Biochemist: The target is a response regulator transcription factor from Synergistota.

Target sequence: MVFLEKTRVLLTTPYRLVREALGKVIEMENDMQVVAATDDGLEAFRLAGEQRPHVVVFDLDSGKTDWSHLIRELSLTCRGIRFMALSSDDRVDKIAGLCEAGIHGCVSLSSPLSDLVRGLRDIAGGDLFFDSKISAGLPESMGIVNEGALMMRDLTAREKEVVYLISQGNSNNDIAQEMVLSEKTVKNHISHILRKLELKDRTQVAILAWKTGLAEKAPEIFRRN

Starting minibinder: MSLKEEIKEELRRENIKDPSRLFNRAANLAMRAAEEDGGLSLGEAYRIGIEAHEDVVAELRRQ

Predicted starting complex, target first:
Amino acid sequence: MVFLEKTRVLLTTPYRLVREALGKVIEMENDMQVVAATDDGLEAFRLAGEQRPHVVVFDLDSGKTDWSHLIRELSLTCRGIRFMALSSDDRVDKIAGLCEAGIHGCVSLSSPLSDLVRGLRDIAGGDLFFDSKISAGLPESMGIVNEGALMMRDLTAREKEVVYLISQGNSNNDIAQEMVLSEKTVKNHISHILRKLELKDRTQVAILAWKTGLAEKAPEIFRRN
Amino acid sequence: MSLKEEIKEELRRENIKDPSRLFNRAANLAMRAAEEDGGLSLGEAYRIGIEAHEDVVAELRRQ
């Protein structure tokens, strides 16, 4: 007789349809089981003590539950429990707040079910899991930027537009046409940019824009067609 | 060498190109260090790991 130790999941969300559907998805996996499901955070706390799940899956956006507090309490009283958040709208700002409390991962509700299943396996195995939609936004939400991006914060919106266009290989004349400015005004913007960034030439501006990611996101004004 | 720099060196050695995998690896390295060092809070560890990730991503974009 061969026994597989299943990952034991406690599922909590106030939305019954979501709770039932996710419960079925988890139960379809031969290495997982839902040991309890509830709509209430205090009930989840009690059930975690009784059932000793490996992973608690909770819905971040849906209730009055202070998950930062509950995670801290469960971590003190029920060692070994790991926590995965579900976010209904990519509310990365809320996830950033929970990282200090000790979540082990997050899956966006807009992500495929395979991310939920993979995340559960990774977390139960001792790894963190943040899906790509969540991880892409966490640094900004936590106020964490690379060293060059801190310097970019002093730029005006217009100066950031100029930096973007420089990074795309535009000449001053091209920039002037795109922004409906004179070339003299463009040169003045570039001079201010160089001084603020403490850089010597536009090549260094382009390099910094790529290092900081500003070159990857077109300013809203340039998305018009 | 600071924890941040140690994490950056490990990320470089592993040569991970996928941003999501790089993020999760950086965060994991920081969390494991916090588990070993009772003086480092989990929040501090997350911040250090994500800072390391952001620096490595910037380096990769330069290449």

Structural biologist: However plausible, the structures and binding effects here are all computed predictions, not measurements.

Biochemist: The first mutation is D55I. In helix 3, the binder's Asp55 sits near another negative charge, the target's Glu147. Is the variant predicted to be less sticky?

Structural biologist: Yes, less sticky, so the starting design remains the current lead. Ile55 finds no lasting partner, and contacts shift around the binder's Asn28 and Glu54. Removing a possible repulsion is apparently not enough.

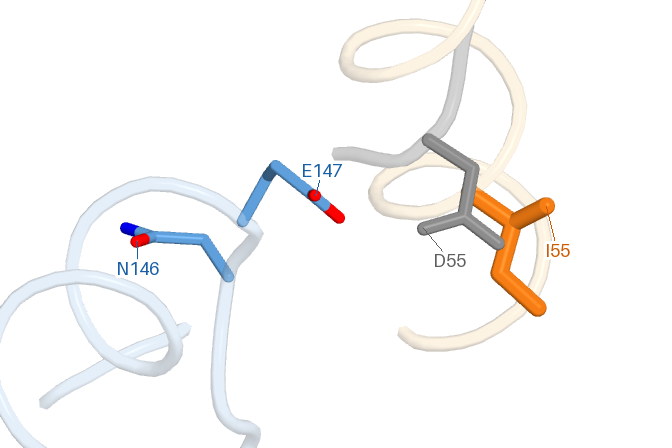
D55I near target Asn146 and Glu147, with the old side chain gray, the new one orange and target residues blue. Throughout, dashed lines are the polar contacts of just the one model drawn; some don't hold up in repeat predictions, and the text doesn't count them.

Biochemist: The binder's Asn28, in helix 2, rests against target Asp127 and Leu128 and hydrogen-bonds to the Leu128 backbone. Does N28V improve predicted recognition?

Structural biologist: No, it worsens greatly, and Asn28 stays. The variant has no reliably modelled placement, so its contacts are unknown. Valine's side chain cannot hydrogen-bond and its branching suits helices poorly; either might contribute.

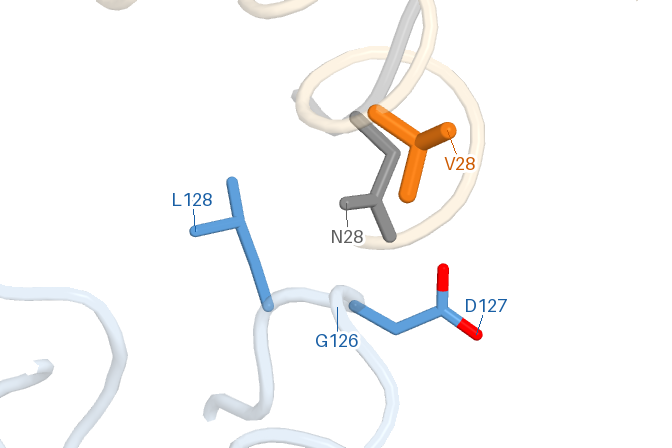
N28V laid onto the earlier pose, beside target Gly126, Asp127 and Leu128.

Biochemist: Ala58, in the binder's helix 3, touches target Asn146. Is the A58R variant expected to hold on more tightly?

Structural biologist: Seemingly not; its grip stays similar, and the mutation is dropped. Arg58 forms a salt bridge with target Glu147, but the binder's Ser20, Phe23 and Leu42 lose contacts, perhaps offsetting the gain.

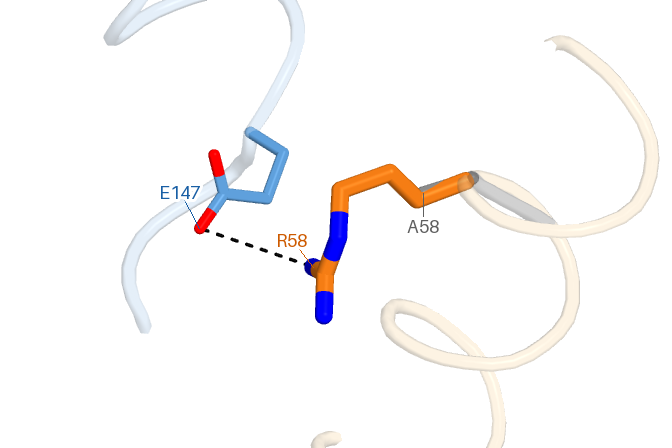
A58R beside target Glu147, with the old binder laid onto the new pose.

Biochemist: On the same helix, Glu54 lies against target Pro139 and Asn146. For predicted binding, is E54L an upgrade or a downgrade?

Structural biologist: An upgrade, and it becomes the current lead. Leu54 keeps only the contact with target Pro139. That nonpolar ring probably suits a hydrocarbon neighbour better than a carboxylate, which is costly to shield from water.

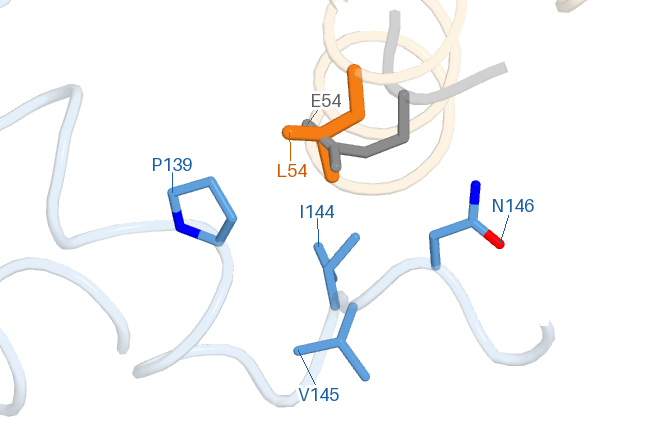
E54L with target Pro139, Ile144, Val145 and Asn146.

Biochemist: In helix 2, the binder's Asn24 touches target Phe129 and hydrogen-bonds to the Phe130 backbone. With N24Q, does the modelled binder become less sticky?

Structural biologist: Yes, far less, so Asn24 stays. Gln24 still bonds to that backbone but no longer meets Phe129. Its extra methylene may fit awkwardly where the shorter amide already reaches.

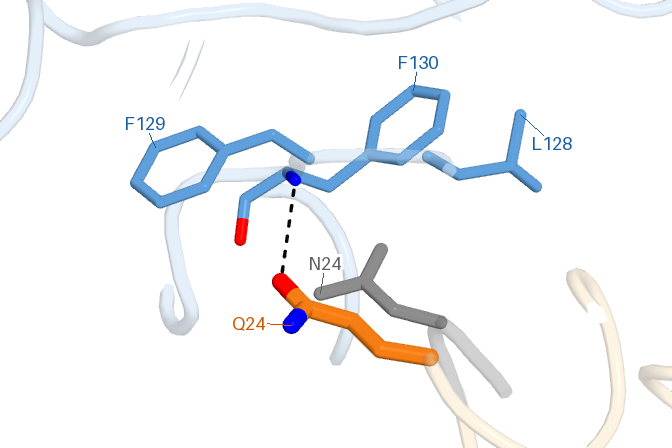
N24Q with target Leu128, Phe129 and Phe130.

Biochemist: N24I puts a nonpolar side chain in place of that same asparagine, by target Phe129 and Phe130. Does predicted recognition improve?

Structural biologist: No, it worsens, and the current lead stands. Ile24 leans on target Phe130 but cannot make the backbone hydrogen bond. Nonpolar contact seems an incomplete substitute for asparagine's fit.

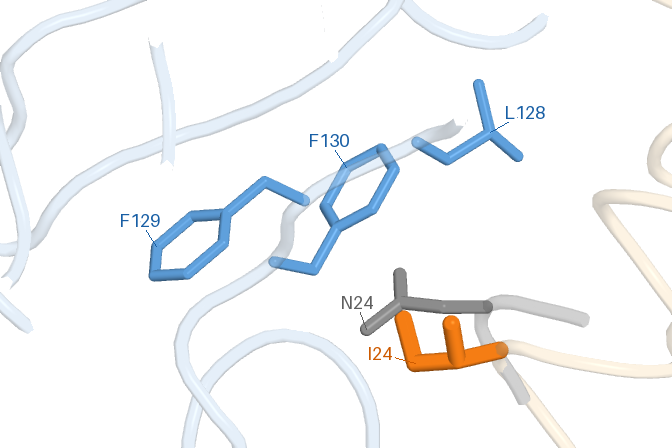
N24I with target Leu128, Phe129 and Phe130.

Biochemist: One helical turn earlier, the binder's Ser20 touches target Ser132. Is S20N predicted to hold on more tightly?

Structural biologist: Seemingly yes, and it joins E54L in the current lead. Asn20 keeps that contact and adds a hydrogen bond to target Ser135, plausibly because its amide reaches farther than serine's hydroxyl.

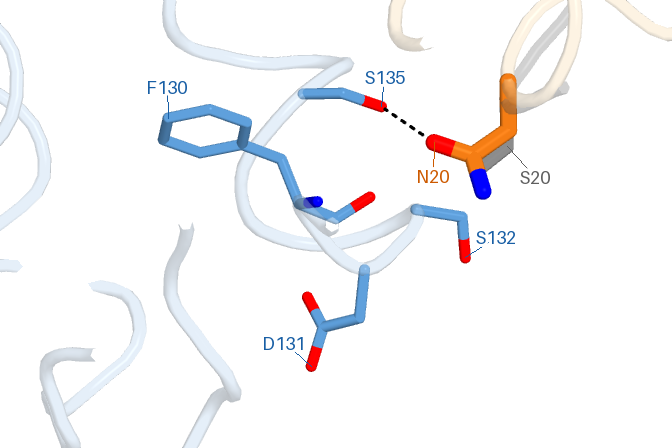
S20N with target Phe130, Asp131, Ser132 and Ser135.

Biochemist: This round applies A58R to the current lead, where Ala58 has no persistent target contact. Is it a predicted upgrade or downgrade?

Structural biologist: Neither; a sideways move, and it is not kept. Arg58 now meets target Leu150 and forms a salt bridge with target Asp154. Its changing partners suggest a peripheral site where charge pairs add little.

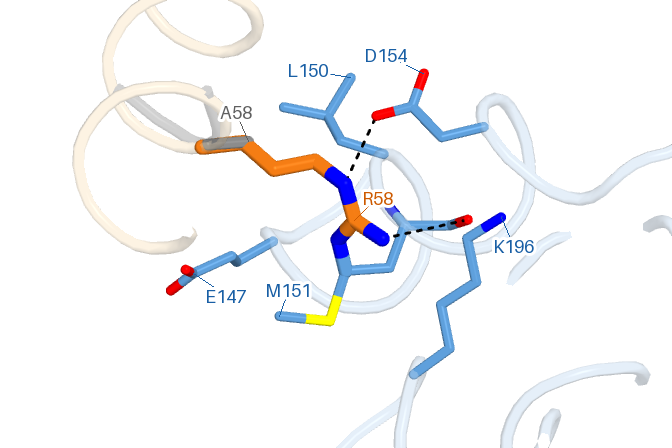
A58R near target Glu147, Leu150 and Asp154, with the old binder laid onto the new pose.

Biochemist: The binder's Tyr46, in helix 3, nestles against target Cys99, Leu128 and Phe130 and hydrogen-bonds to the Ile103 backbone. Is Y46S expected to be less sticky?

Structural biologist: Yes, much less, so Tyr46 stays. Ser46 makes no sustained contact with the target. It is probably too short and polar to cover this hydrophobic patch.

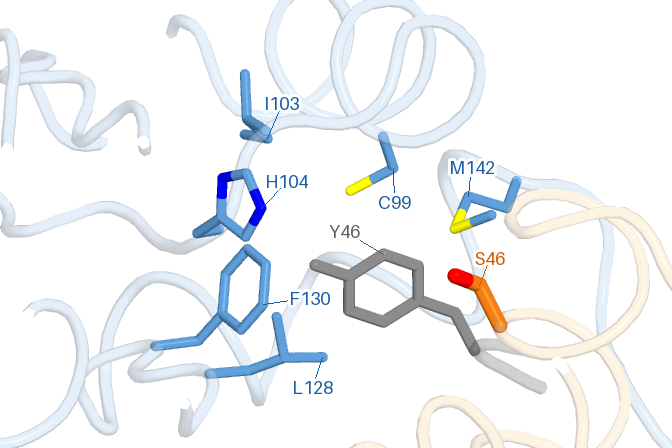
Y46S with target Cys99, Ile103, Leu128 and Phe130.

Biochemist: The binder's Asn24 now touches both target Phe129 and Phe130, still bonding to the latter's backbone. Does N24Y confer better computed recognition?

Structural biologist: No, recognition worsens sharply, and the mutation is discarded. Tyr24 retains the Phe130 contact and bond but loses Phe129. As with glutamine, the bond alone is insufficient; the site appears to need compactness as well as polarity.

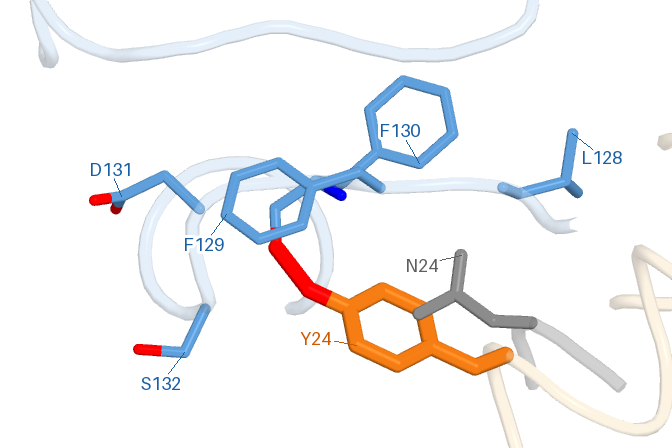
N24Y with target residues Leu128 through Ser132.

Biochemist: Y46I replaces the binder tyrosine that meets target Cys99, Leu128, Phe130 and the Ile103 backbone. Does the modelled variant hold on more tightly?

Structural biologist: Seemingly not; its grip stays similar, and the current lead keeps Tyr46. Ile46 touches only target Leu128, while contacts rearrange along the binder's helix 2. Set beside serine, this suggests hydrophobic bulk matters more than tyrosine's hydrogen bond, though the contacts don't fully explain the tolerance.

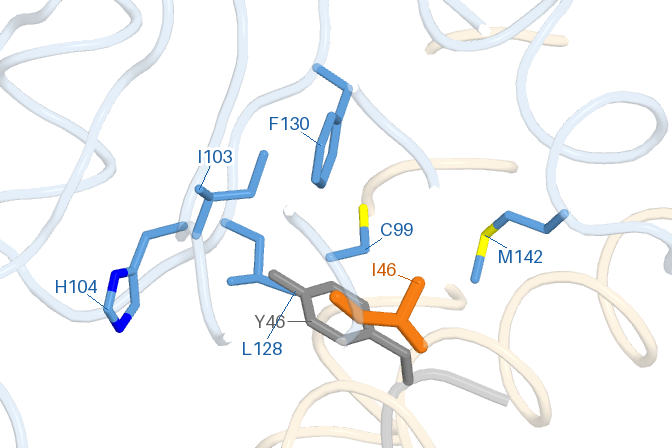
Y46I with target Cys99, Ile103, Leu128 and Phe130.

Biochemist: Leu42, at the start of the binder's helix 3, contacts target Gly102. For predicted binding, is L42P an upgrade or a downgrade?

Structural biologist: An upgrade, carried forward with S20N and E54L. Pro42 sits against target Ala101 and Gly102, and the binder's Tyr46 gains contact with target Met142. Proline disrupts the middle of a helix but often suits its first turn, where its rigid ring may help seat the binder.

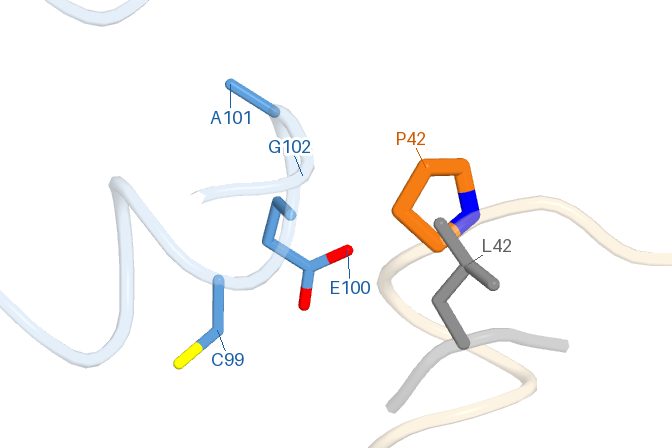
L42P with target Cys99, Glu100, Ala101 and Gly102.

Biochemist: Farther along helix 3, His53 only grazes target Pro139. With H53I, is the binder predicted to become less sticky?

Structural biologist: Yes, far less, so His53 stays. Ile53 has no stable target partner, the binder shifts position, and its Leu54 leaves target Pro139. Histidine may support the binder's shape or orientation; its slight direct contact doesn't explain so large an effect.

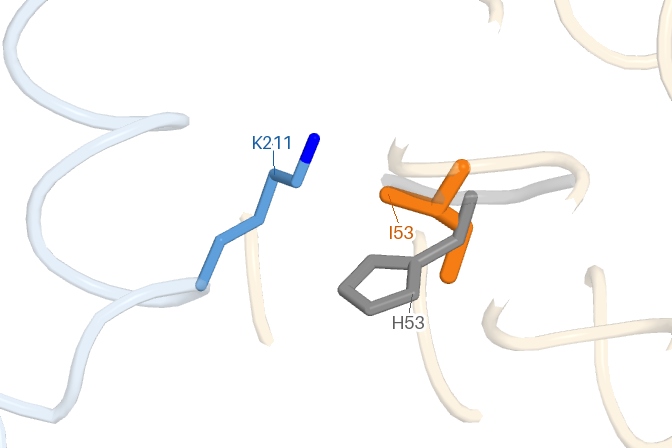
H53I near target Lys211, with the old binder laid onto the new pose.

Biochemist: The binder's Arg47, also in helix 3, forms a salt bridge with target Glu100 and lies along target Met142 and Ile144. Does R47E improve predicted recognition?

Structural biologist: No, it becomes much worse, and Arg47 stays. Glu47 makes no lasting contact, and the binder moves, losing interactions at its Asn20, Arg32 and Leu54. The reversed charge probably repels target Glu100, while the shorter side chain gives up arginine's packing.

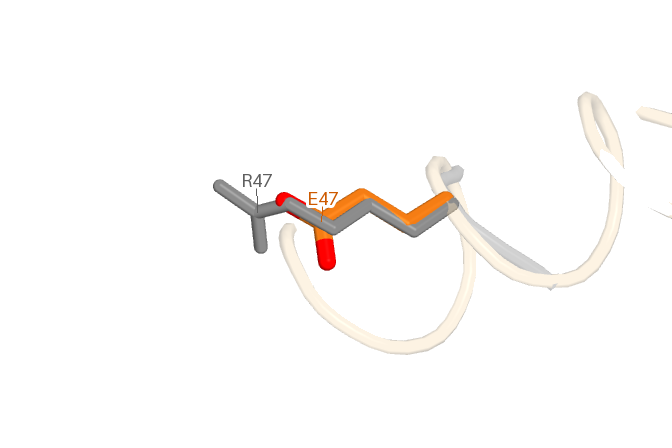
R47E, with the old binder laid onto the new pose and no target residue near enough to draw.

Biochemist: N20S restores the binder's original serine. Asn20 currently touches target Ser132 and hydrogen-bonds to target Ser135 and the Phe130 backbone. Is the variant expected to grip more tightly?

Structural biologist: Seemingly not; its grip is about the same, and Asn20 remains. Ser20 keeps only the Ser132 contact. Asparagine's earlier advantage may depend on the surrounding design, which now includes Pro42, but the contacts don't show why losing these bonds costs so little.

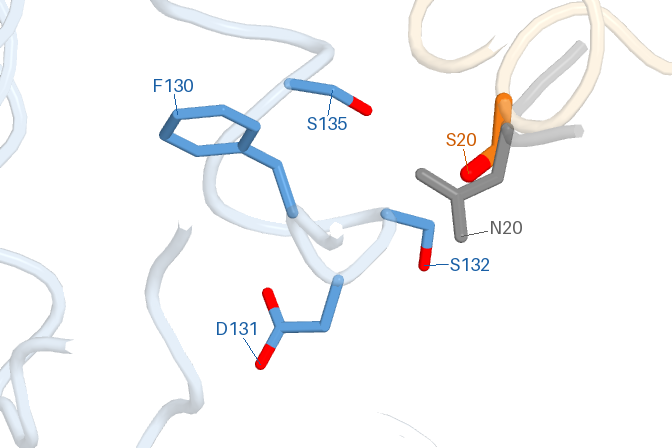
N20S with target Phe130, Asp131, Ser132 and Ser135.

Biochemist: Glu51, in the binder's helix 3, rests on target Ile144. Is E51W a predicted upgrade or downgrade?

Structural biologist: Neither; a sideways move, so Glu51 stays. Trp51 touches the same isoleucine and gains no other partner, suggesting there is no pocket here for a large ring to fill.

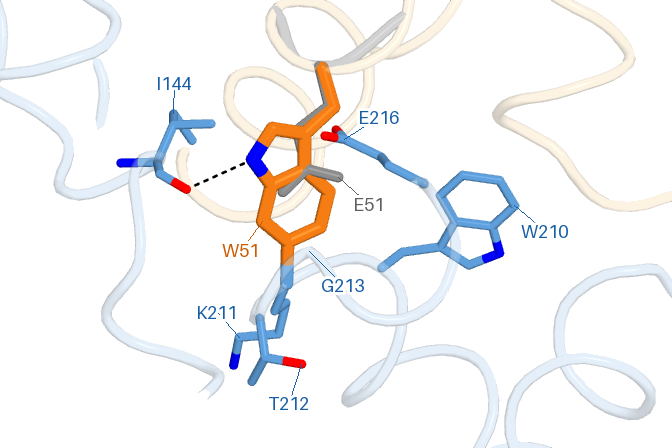
E51W near target Ile144, Trp210 and Lys211, with the old binder laid onto the new pose.

Biochemist: Which design comes out best overall?

Structural biologist: The one carrying S20N, L42P and E54L. It is predicted to bind far better than the starting design, and its interface is modelled with confidence.

Final sequence: MSLKEEIKEELRRENIKDPNRLFNRAANLAMRAAEEDGGLSPGEAYRIGIEAHLDVVAELRRQ

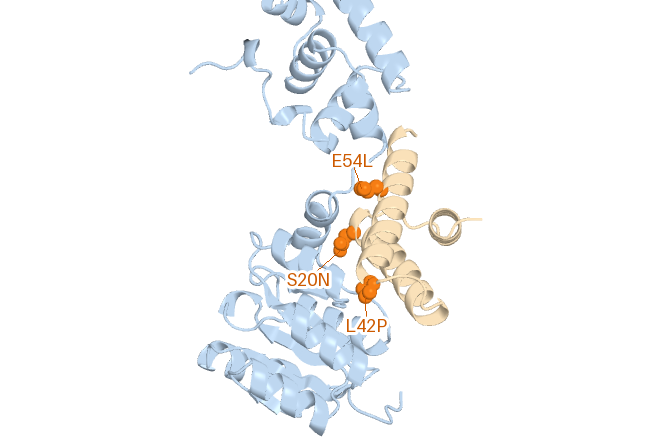
The whole final complex, with the target pale blue, the binder pale orange and side chains that differ from the start as orange spheres.

Biochemist: What does this target want from a binder?

Structural biologist: The predictions favor compact polar side chains on helix 2, facing the target loop from Gly126 to Phe130. Asparagine beats every replacement tried at binder positions 24 and 28, while its advantage at 20 varies with context. The binder's Phe23 adds nonpolar contact and its Arg32 pairs with target Asp127, though neither is tested by mutation.

On helix 3, they favor proline at 42, a sizeable hydrophobic side chain at 46, arginine at 47 near target Glu100, and leucine at 54 against target Pro139, which the binder's untested Ile50 also touches. The binder's His53 appears worth keeping despite its scant contact.

They disfavor longer or nonpolar side chains at 24, valine at 28, serine at 46, a negative charge at 47, and isoleucine at 53 or 55. Extra bulk at 51 and salt bridges from 58 bring no clear predicted gain.